# Minibinder substitutions at the interface with very short patch repair endonuclease

The target is the bacterial very short patch repair endonuclease.

Target sequence: MVDKISKEARSRNMSLIQSKNTKPELLVRKYLFNRGLRFRLHDKRLPGKPDLIFPKYKTVVFVNGCFWHHHSCRYGTTPKTNTDFWLNKFQKNKDRDKQNYKDLTSSGWNVIVVWECELKIDTREIILKSLYENITTDR

Starting binder sequence: MSKKDKKRKKREKQIKVLVESMMRAAAMMVDNEKLIAQTLRRLKNDGGKMSKKERKKAIRDIYASLGVIRSNDNRIKALLRNLERVK

Backbone model:
């Protein structure tokens, strides 16, 4: 029998793994594909390797994880161990993101950022609808 | 919780997320307007001492910041349309 003391920690870990199976990026891709949009994924030639690329609309979409991009929401936590390392890494990530967005807009791309916390069950539909309209509405 | 309470709480969450998303877009616009102003001041004060290459880079930085502002303006407009539709 697996040790009982760690069983609750493993159960919590399994829940986190199941949450990743409904990955925010996959939710966005499925929604937009089902509504007729076609896109390229993770083009390494573009700054920041946007999660979705829509050449027809000259638009790129980033689906940002709240932890890795240190979002100001409740999910953008700071680890208590190695805190200085993580704060420095988060600041470097934020600076890189800002530069990537500028590089993309300099090349004529419209840049849209969608956050993981926006895609929770109660809010994902209205956010995804706004994303679809953001991509497809003539500017 | 009643059916009416669940609907109200969902509406409250939808409004909150749309507004917070627009506030983040607006903050990016403000930050980039400040960057433009800083670059324009540098061009005003030091432009004659800058190389042609340095001036071209400063101009490209302004265009990049204008692009970020435009992208976020477009984002706010899309989010506003959906805020208007909240039940």
């Amino acid at each position: 029998m697996v040790d009982k003391i760690s069983k609750e920690a493993r159960s919590r870990n399994m829940s986190l793994i199941q949450s990743k199976n409904t990955k925010p990026e996959l939710l966005v891709r499925k929604y937009l594909f089902n509504r007729g949009l076609r896109f390229r994924l993770h083009d390494k030639r573009l700054p920041g390797k946007p999660d979705l690329i829509f050449p027809k609309y000259k638009t790129v979409v980033f689906v940002n994880g709240c932890f890795w991009h240190h979002h100001s929401c409740r999910y953008g936590t700071t680890p208590k161990t190695n805190t200085d390392f993580w704060l420095n890494k988060f600041q470097k990530n934020k600076d890189r993101d800002k530069q990537n967005y500028k590089d993309l807009t300099s090349s004529g791309w419209n840049v849209i950022v969608v956050w993981e916390c926006e895609l929770k069950i109660d809010t994902r539909e209205i956010i995804l609808k706004s994303l679809y309209e953001n991509i497809t509405t003539d500017r | 919780m009643s059916k009416k309470d669940k609907k109200r709480k969902k509406r409250e969450k939808q409004i909150k997320v749309l507004v917070e998303s627009m506030m983040r877009a607006a903050a990016m616009m403000v930050d980039n307007e400040k960057l433009i102003a800083q670059t324009l001041r540098r061009l005003k004060n030091d432009g004659g001492k800058m190389s042609k290459k340095e001036r071209k880079k400063a101009i490209r930085d302004i265009y990049a910041s204008l692009g970020v502002i435009r992208s976020n303006d477009n984002r706010i407009k899309a989010l506003l349309r959906n805020l208007e539709r909240v039940k």

All structures and outcomes here are computed, and none is measured in the laboratory.

## Central contacts and their neighbors on both helices

The first step puts asparagine in place of the binder's Ser71, on helix 2, which hydrogen-bonds to the target's Asn110 and Val111 backbone. Computationally, the binder carrying it binds far less favorably than the starting design, which is kept. Asn71 still bonds to target Asn110 but loses the backbone bond, while binder Arg24 and Met28 lose contact with target His71 and Tyr101. The short serine probably suits the spacing better.

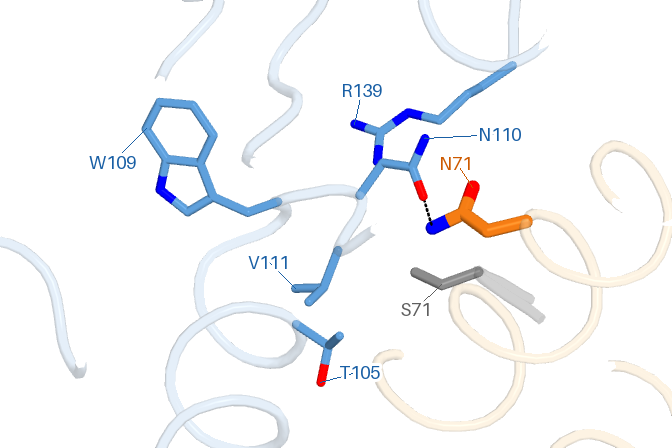
Asparagine (orange) in place of Ser71 (gray), with target residues including Asn110 and Val111 in blue. Only one of the repeated predictions is pictured each time, with dashes for its possible hydrogen bonds; the discussion ignores those that don't recur across predictions.

Next comes phenylalanine in place of Leu18, a helix 1 residue resting against target Ile126. This variant's predicted engagement with the target fades sharply, so leucine stays. The binder cannot be placed reliably, perhaps because the rigid ring does not fit where the branched chain does.

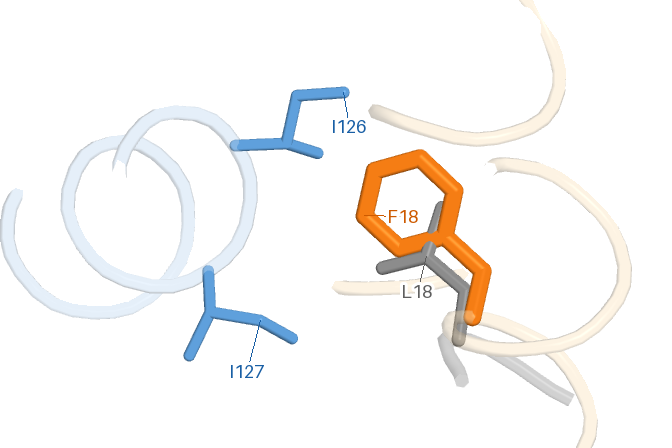
Phenylalanine in place of Leu18, with target Ile126 and Ile127.

Farther along helix 1, isoleucine is tried in place of Asn32, which only grazes target Lys102. When it is introduced, the modelled complex is much weaker, and the substitution is dropped. Ile32 meets target Thr105, but the binder shifts and loses its hydrogen bonds from Ser21 to target Glu118 and from Arg24 to target His71. Binder Glu20 also nears the like-charged target Glu118, so the new packing may cost more than it supplies.

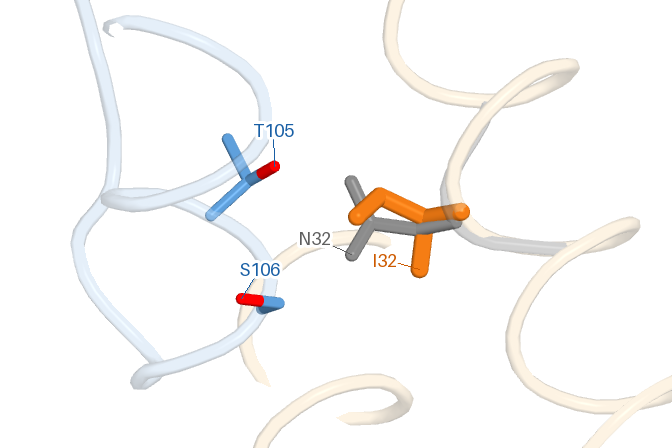
Isoleucine in place of Asn32, with target Thr105 and Ser106 and the earlier binder overlaid on the new pose.

On helix 2, tyrosine goes in place of Gly67, which lightly touches target Thr105. With this substitution applied, predicted binding is greatly reduced, and glycine is retained. No dependable bound arrangement emerges; the helix may pass too close to the target to admit a ring.

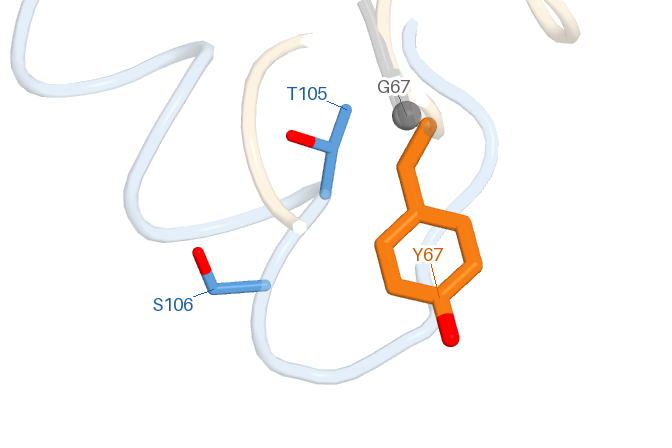
Tyrosine in place of Gly67, overlaid on the earlier design's pose, with target Thr105 and Ser106.

Tyrosine is also tried in place of Ala64, which lies against target Lys102 and bonds through its backbone to target Thr105. Computationally, this binder binds far less favorably than the best design so far and is set aside. Its position on the target is uncertain, with crowding again a plausible cause.

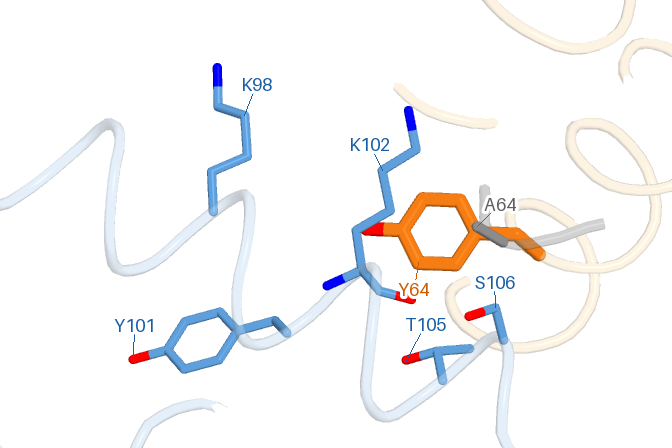
Tyrosine in place of Ala64, with target Tyr101, Lys102 and Thr105.

The following step puts asparagine in place of Ser21, on helix 1, whose hydroxyl hydrogen-bonds to target Glu118. The variant's engagement is expected to fall steeply, so serine remains. There is no reliable pose to inspect, but the longer amide may be unable to reproduce serine's bonding geometry.

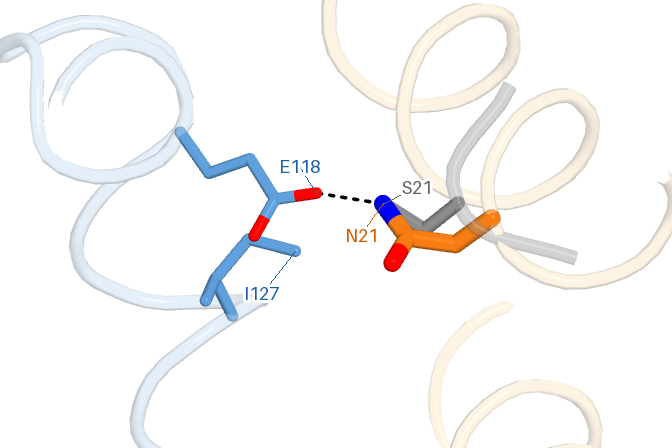
Asparagine in place of Ser21, with target Glu118 and Ile127.

## Along the face of helix 2

Asparagine is introduced in place of Arg81, which brushes target Glu133 and Thr137. The predicted complex is then weaker, and arginine is kept. Asn81 gains a hydrogen bond to target Glu133, so the contacts do not explain the decline.

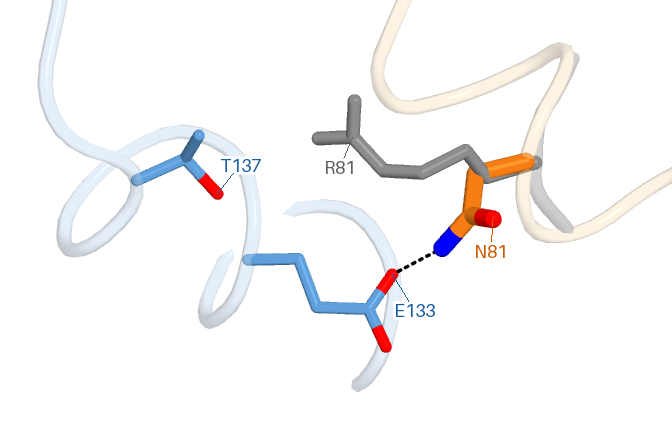
Asparagine in place of Arg81, with target Glu133 and Thr137.

Glycine in place of Ala64 removes the methyl group beside target Lys102. With this substitution applied, predicted binding is enhanced, and the variant becomes the best design so far. Gly64 keeps the backbone bond to target Thr105, and binder Val68 now reaches target Tyr101. Although glycine usually destabilizes helices, this result and that for tyrosine suggest that less bulk here lets the helix seat more closely.

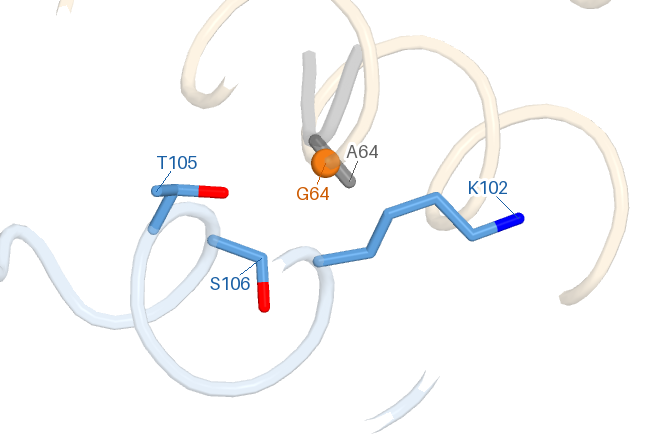
Glycine in place of Ala64, with target Lys102, Thr105 and Ser106.

With Gly64 carried forward, arginine is tried in place of Ser71, which now nestles against target Val111 as well as making its hydrogen bonds. Computationally, the resulting binder binds far less favorably and is discarded. It cannot be positioned with confidence. As with asparagine, the side chain seems too large to take over serine's close contacts.

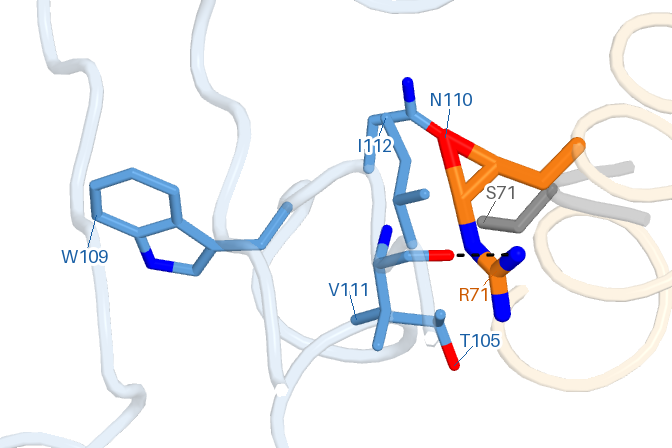
Arginine in place of Ser71, with target Asn110, Val111 and Ile112.

## Helix 1 beside the target's Glu118 and Ile126

Lysine goes in place of Arg24, which forms a salt bridge with target Glu118 and both touches and hydrogen-bonds to target His71. The variant's modelled engagement remains about steady, and arginine stays. Lys24 keeps the salt bridge and lies against target His71 and Trp115 without the hydrogen bond, while binder Gly64 gains a backbone bond to target Ser106. A long, positively charged side chain appears sufficient.

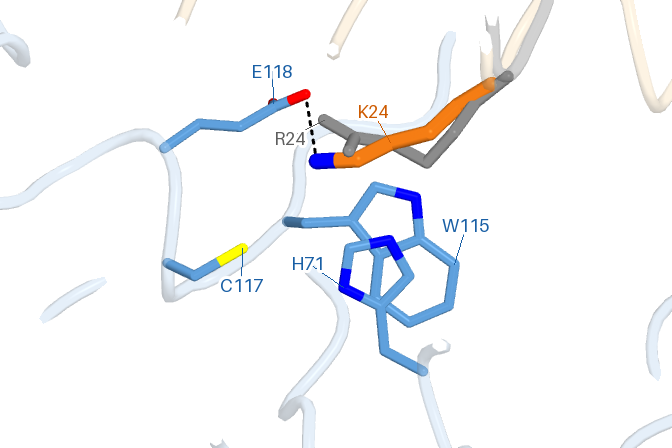
Lysine in place of Arg24, with target His71, Trp115 and Glu118.

The next substitution is phenylalanine in place of Gln14, which leans on target Ile126. When it is introduced, the computed complex is far weaker, so glutamine is retained. Phe14 contacts target Thr123 as well as Ile126, but binder Arg75 loses its hydrogen bond to target Asn134. The ring may disturb the fit of the other helix, though the contacts hardly explain so large a drop.

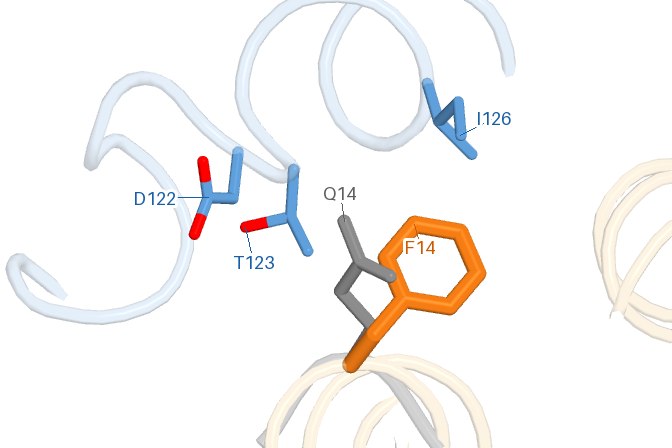
Phenylalanine in place of Gln14, with target Asp122, Thr123 and Ile126 and the earlier binder overlaid on the new pose.

## Flanking positions

Valine is tried in place of Asn74, on helix 2, which rests against target Arg139. With valine applied, binding is predicted to be reduced, and asparagine stays. Val74 loses that contact and only skims target Asn134; a polar amide probably makes a better neighbor for the arginine.

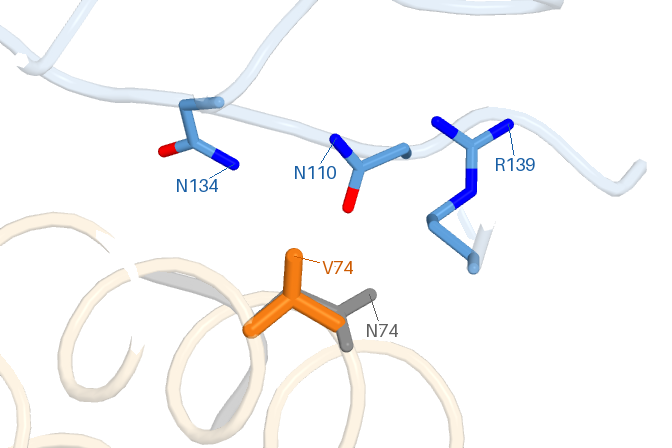
Valine in place of Asn74, with target Asn110, Asn134 and Arg139.

Another step puts asparagine in place of Gly67, in faint contact with target Thr105. Computationally, this binder binds much less favorably than the best design so far and is not kept. Asn67 merely grazes target Thr105, Gly108 and Asn110. Binder Arg24 and Met28 lose target His71 and Tyr101, and binder Lys57 approaches the like-charged target Lys102. Together with the tyrosine result, this suggests that added bulk here unsettles the wider interface.

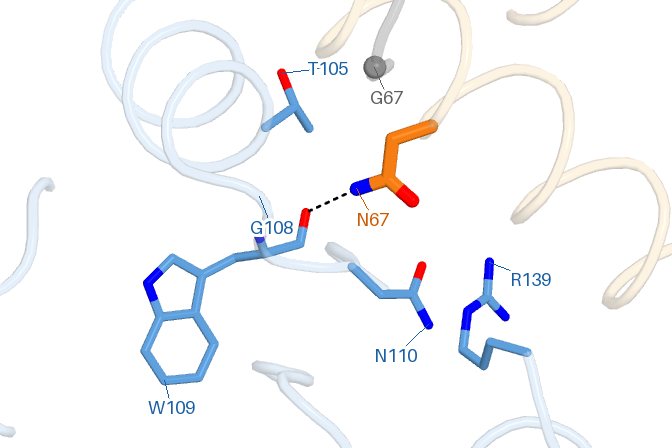
Asparagine in place of Gly67, with target Thr105, Gly108 and Asn110.

Near the binder's C-terminus, asparagine goes in place of Arg85, which forms a salt bridge with target Glu133 but sits close to target Lys129. The variant's predicted engagement holds roughly steady, and arginine remains. Asn85 makes no persistent target contact, so the lost attraction and relieved repulsion may cancel.

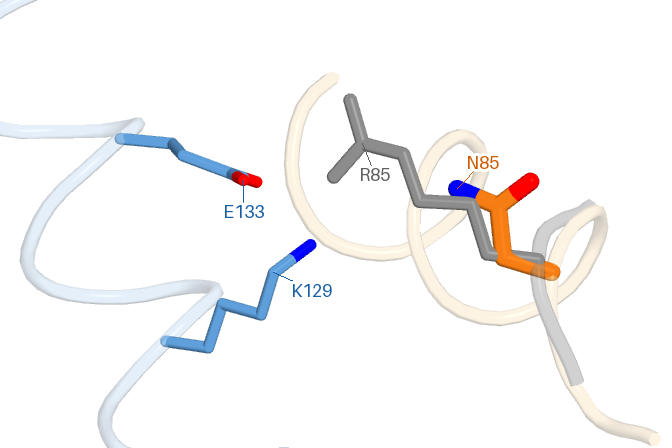
Asparagine in place of Arg85, with target Lys129 and Glu133.

Alanine in place of Leu79 shortens a helix 2 side chain that just reaches target Ile127 and Ser130. When it is introduced, the modelled complex is much weaker, so leucine is kept. Ala79 bonds through its backbone to target Ser130, and binder Arg75 gains a salt bridge with target Glu118. However, binder Ser21 loses its bond to that glutamate, and binder Met28 and Val68 lose target Tyr101. Leucine may help hold the two helices in a suitable arrangement.

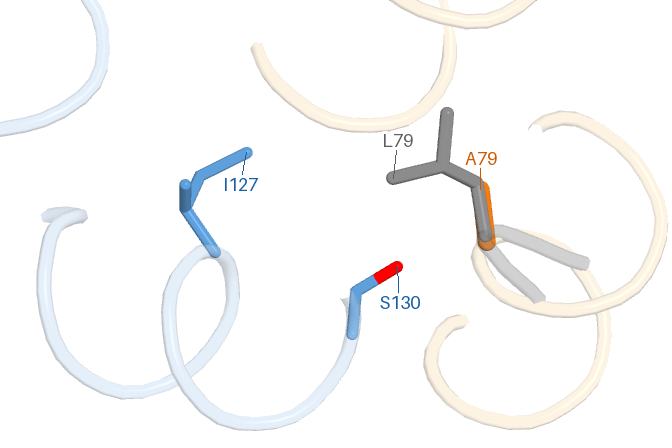
Alanine in place of Leu79, with target Ile127 and Ser130.

On helix 1, serine is tried in place of Leu35, which has no consistent contact with the target. With serine applied, predicted binding is enhanced, and the substitution is carried forward. Ser35 hydrogen-bonds to target Lys102, whose charged tip probably favors a hydroxyl over a hydrocarbon neighbor.

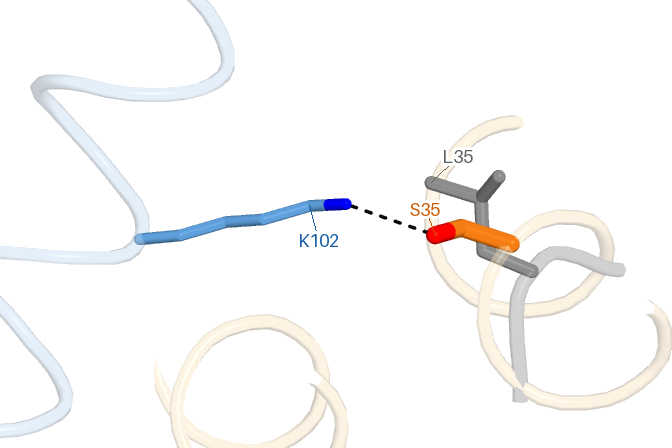
Serine in place of Leu35, with target Lys102.

## The whole interface

The best design overall has glycine in place of Ala64 and serine in place of Leu35. It is predicted to bind far better than the starting design. Its confidently modelled interface also includes salt bridges from binder Asp31 to target Lys98 and from binder Asp61 to target Lys102.

Final binder sequence: MSKKDKKRKKREKQIKVLVESMMRAAAMMVDNEKSIAQTLRRLKNDGGKMSKKERKKAIRDIYGSLGVIRSNDNRIKALLRNLERVK

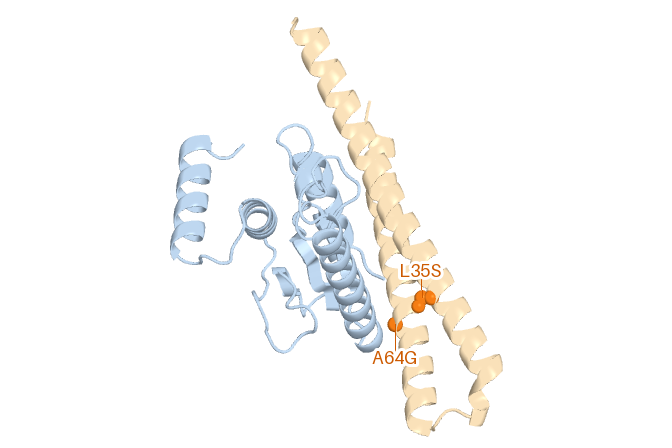
The final complex, with the target in pale blue, the binder in pale orange and the substituted positions, Ser35 and Gly64, as orange spheres.

The predictions favor a close-fitting pair of helices. On binder helix 1, Gln14 and the aliphatic Val17 and Leu18 cover the target's Ile126 and Ile127. A small hydroxyl at binder position 21 and arginine or lysine at 24 engage target Glu118, while serine at 35 and nearby aspartates suit the target's Lys98 and Lys102.

On binder helix 2, the predictions favor glycine at 64 and 67 beside target Thr105, serine at 71 against the target's strand, asparagine at 74, leucine at 79 and arginine at 81. Binder Met28 and Val68 cover target Tyr101, and binder Arg75 and Asn82 supply hydrogen bonds, although these positions are not varied. Position 85 tolerates the loss of its charge. The predictions disfavor aromatic rings at 14, 18, 64 and 67, larger replacements for Ser21, Gly67 or Ser71, branched hydrophobic residues at 32 and 74, and trimming Leu79, even where such a substitution adds a local contact.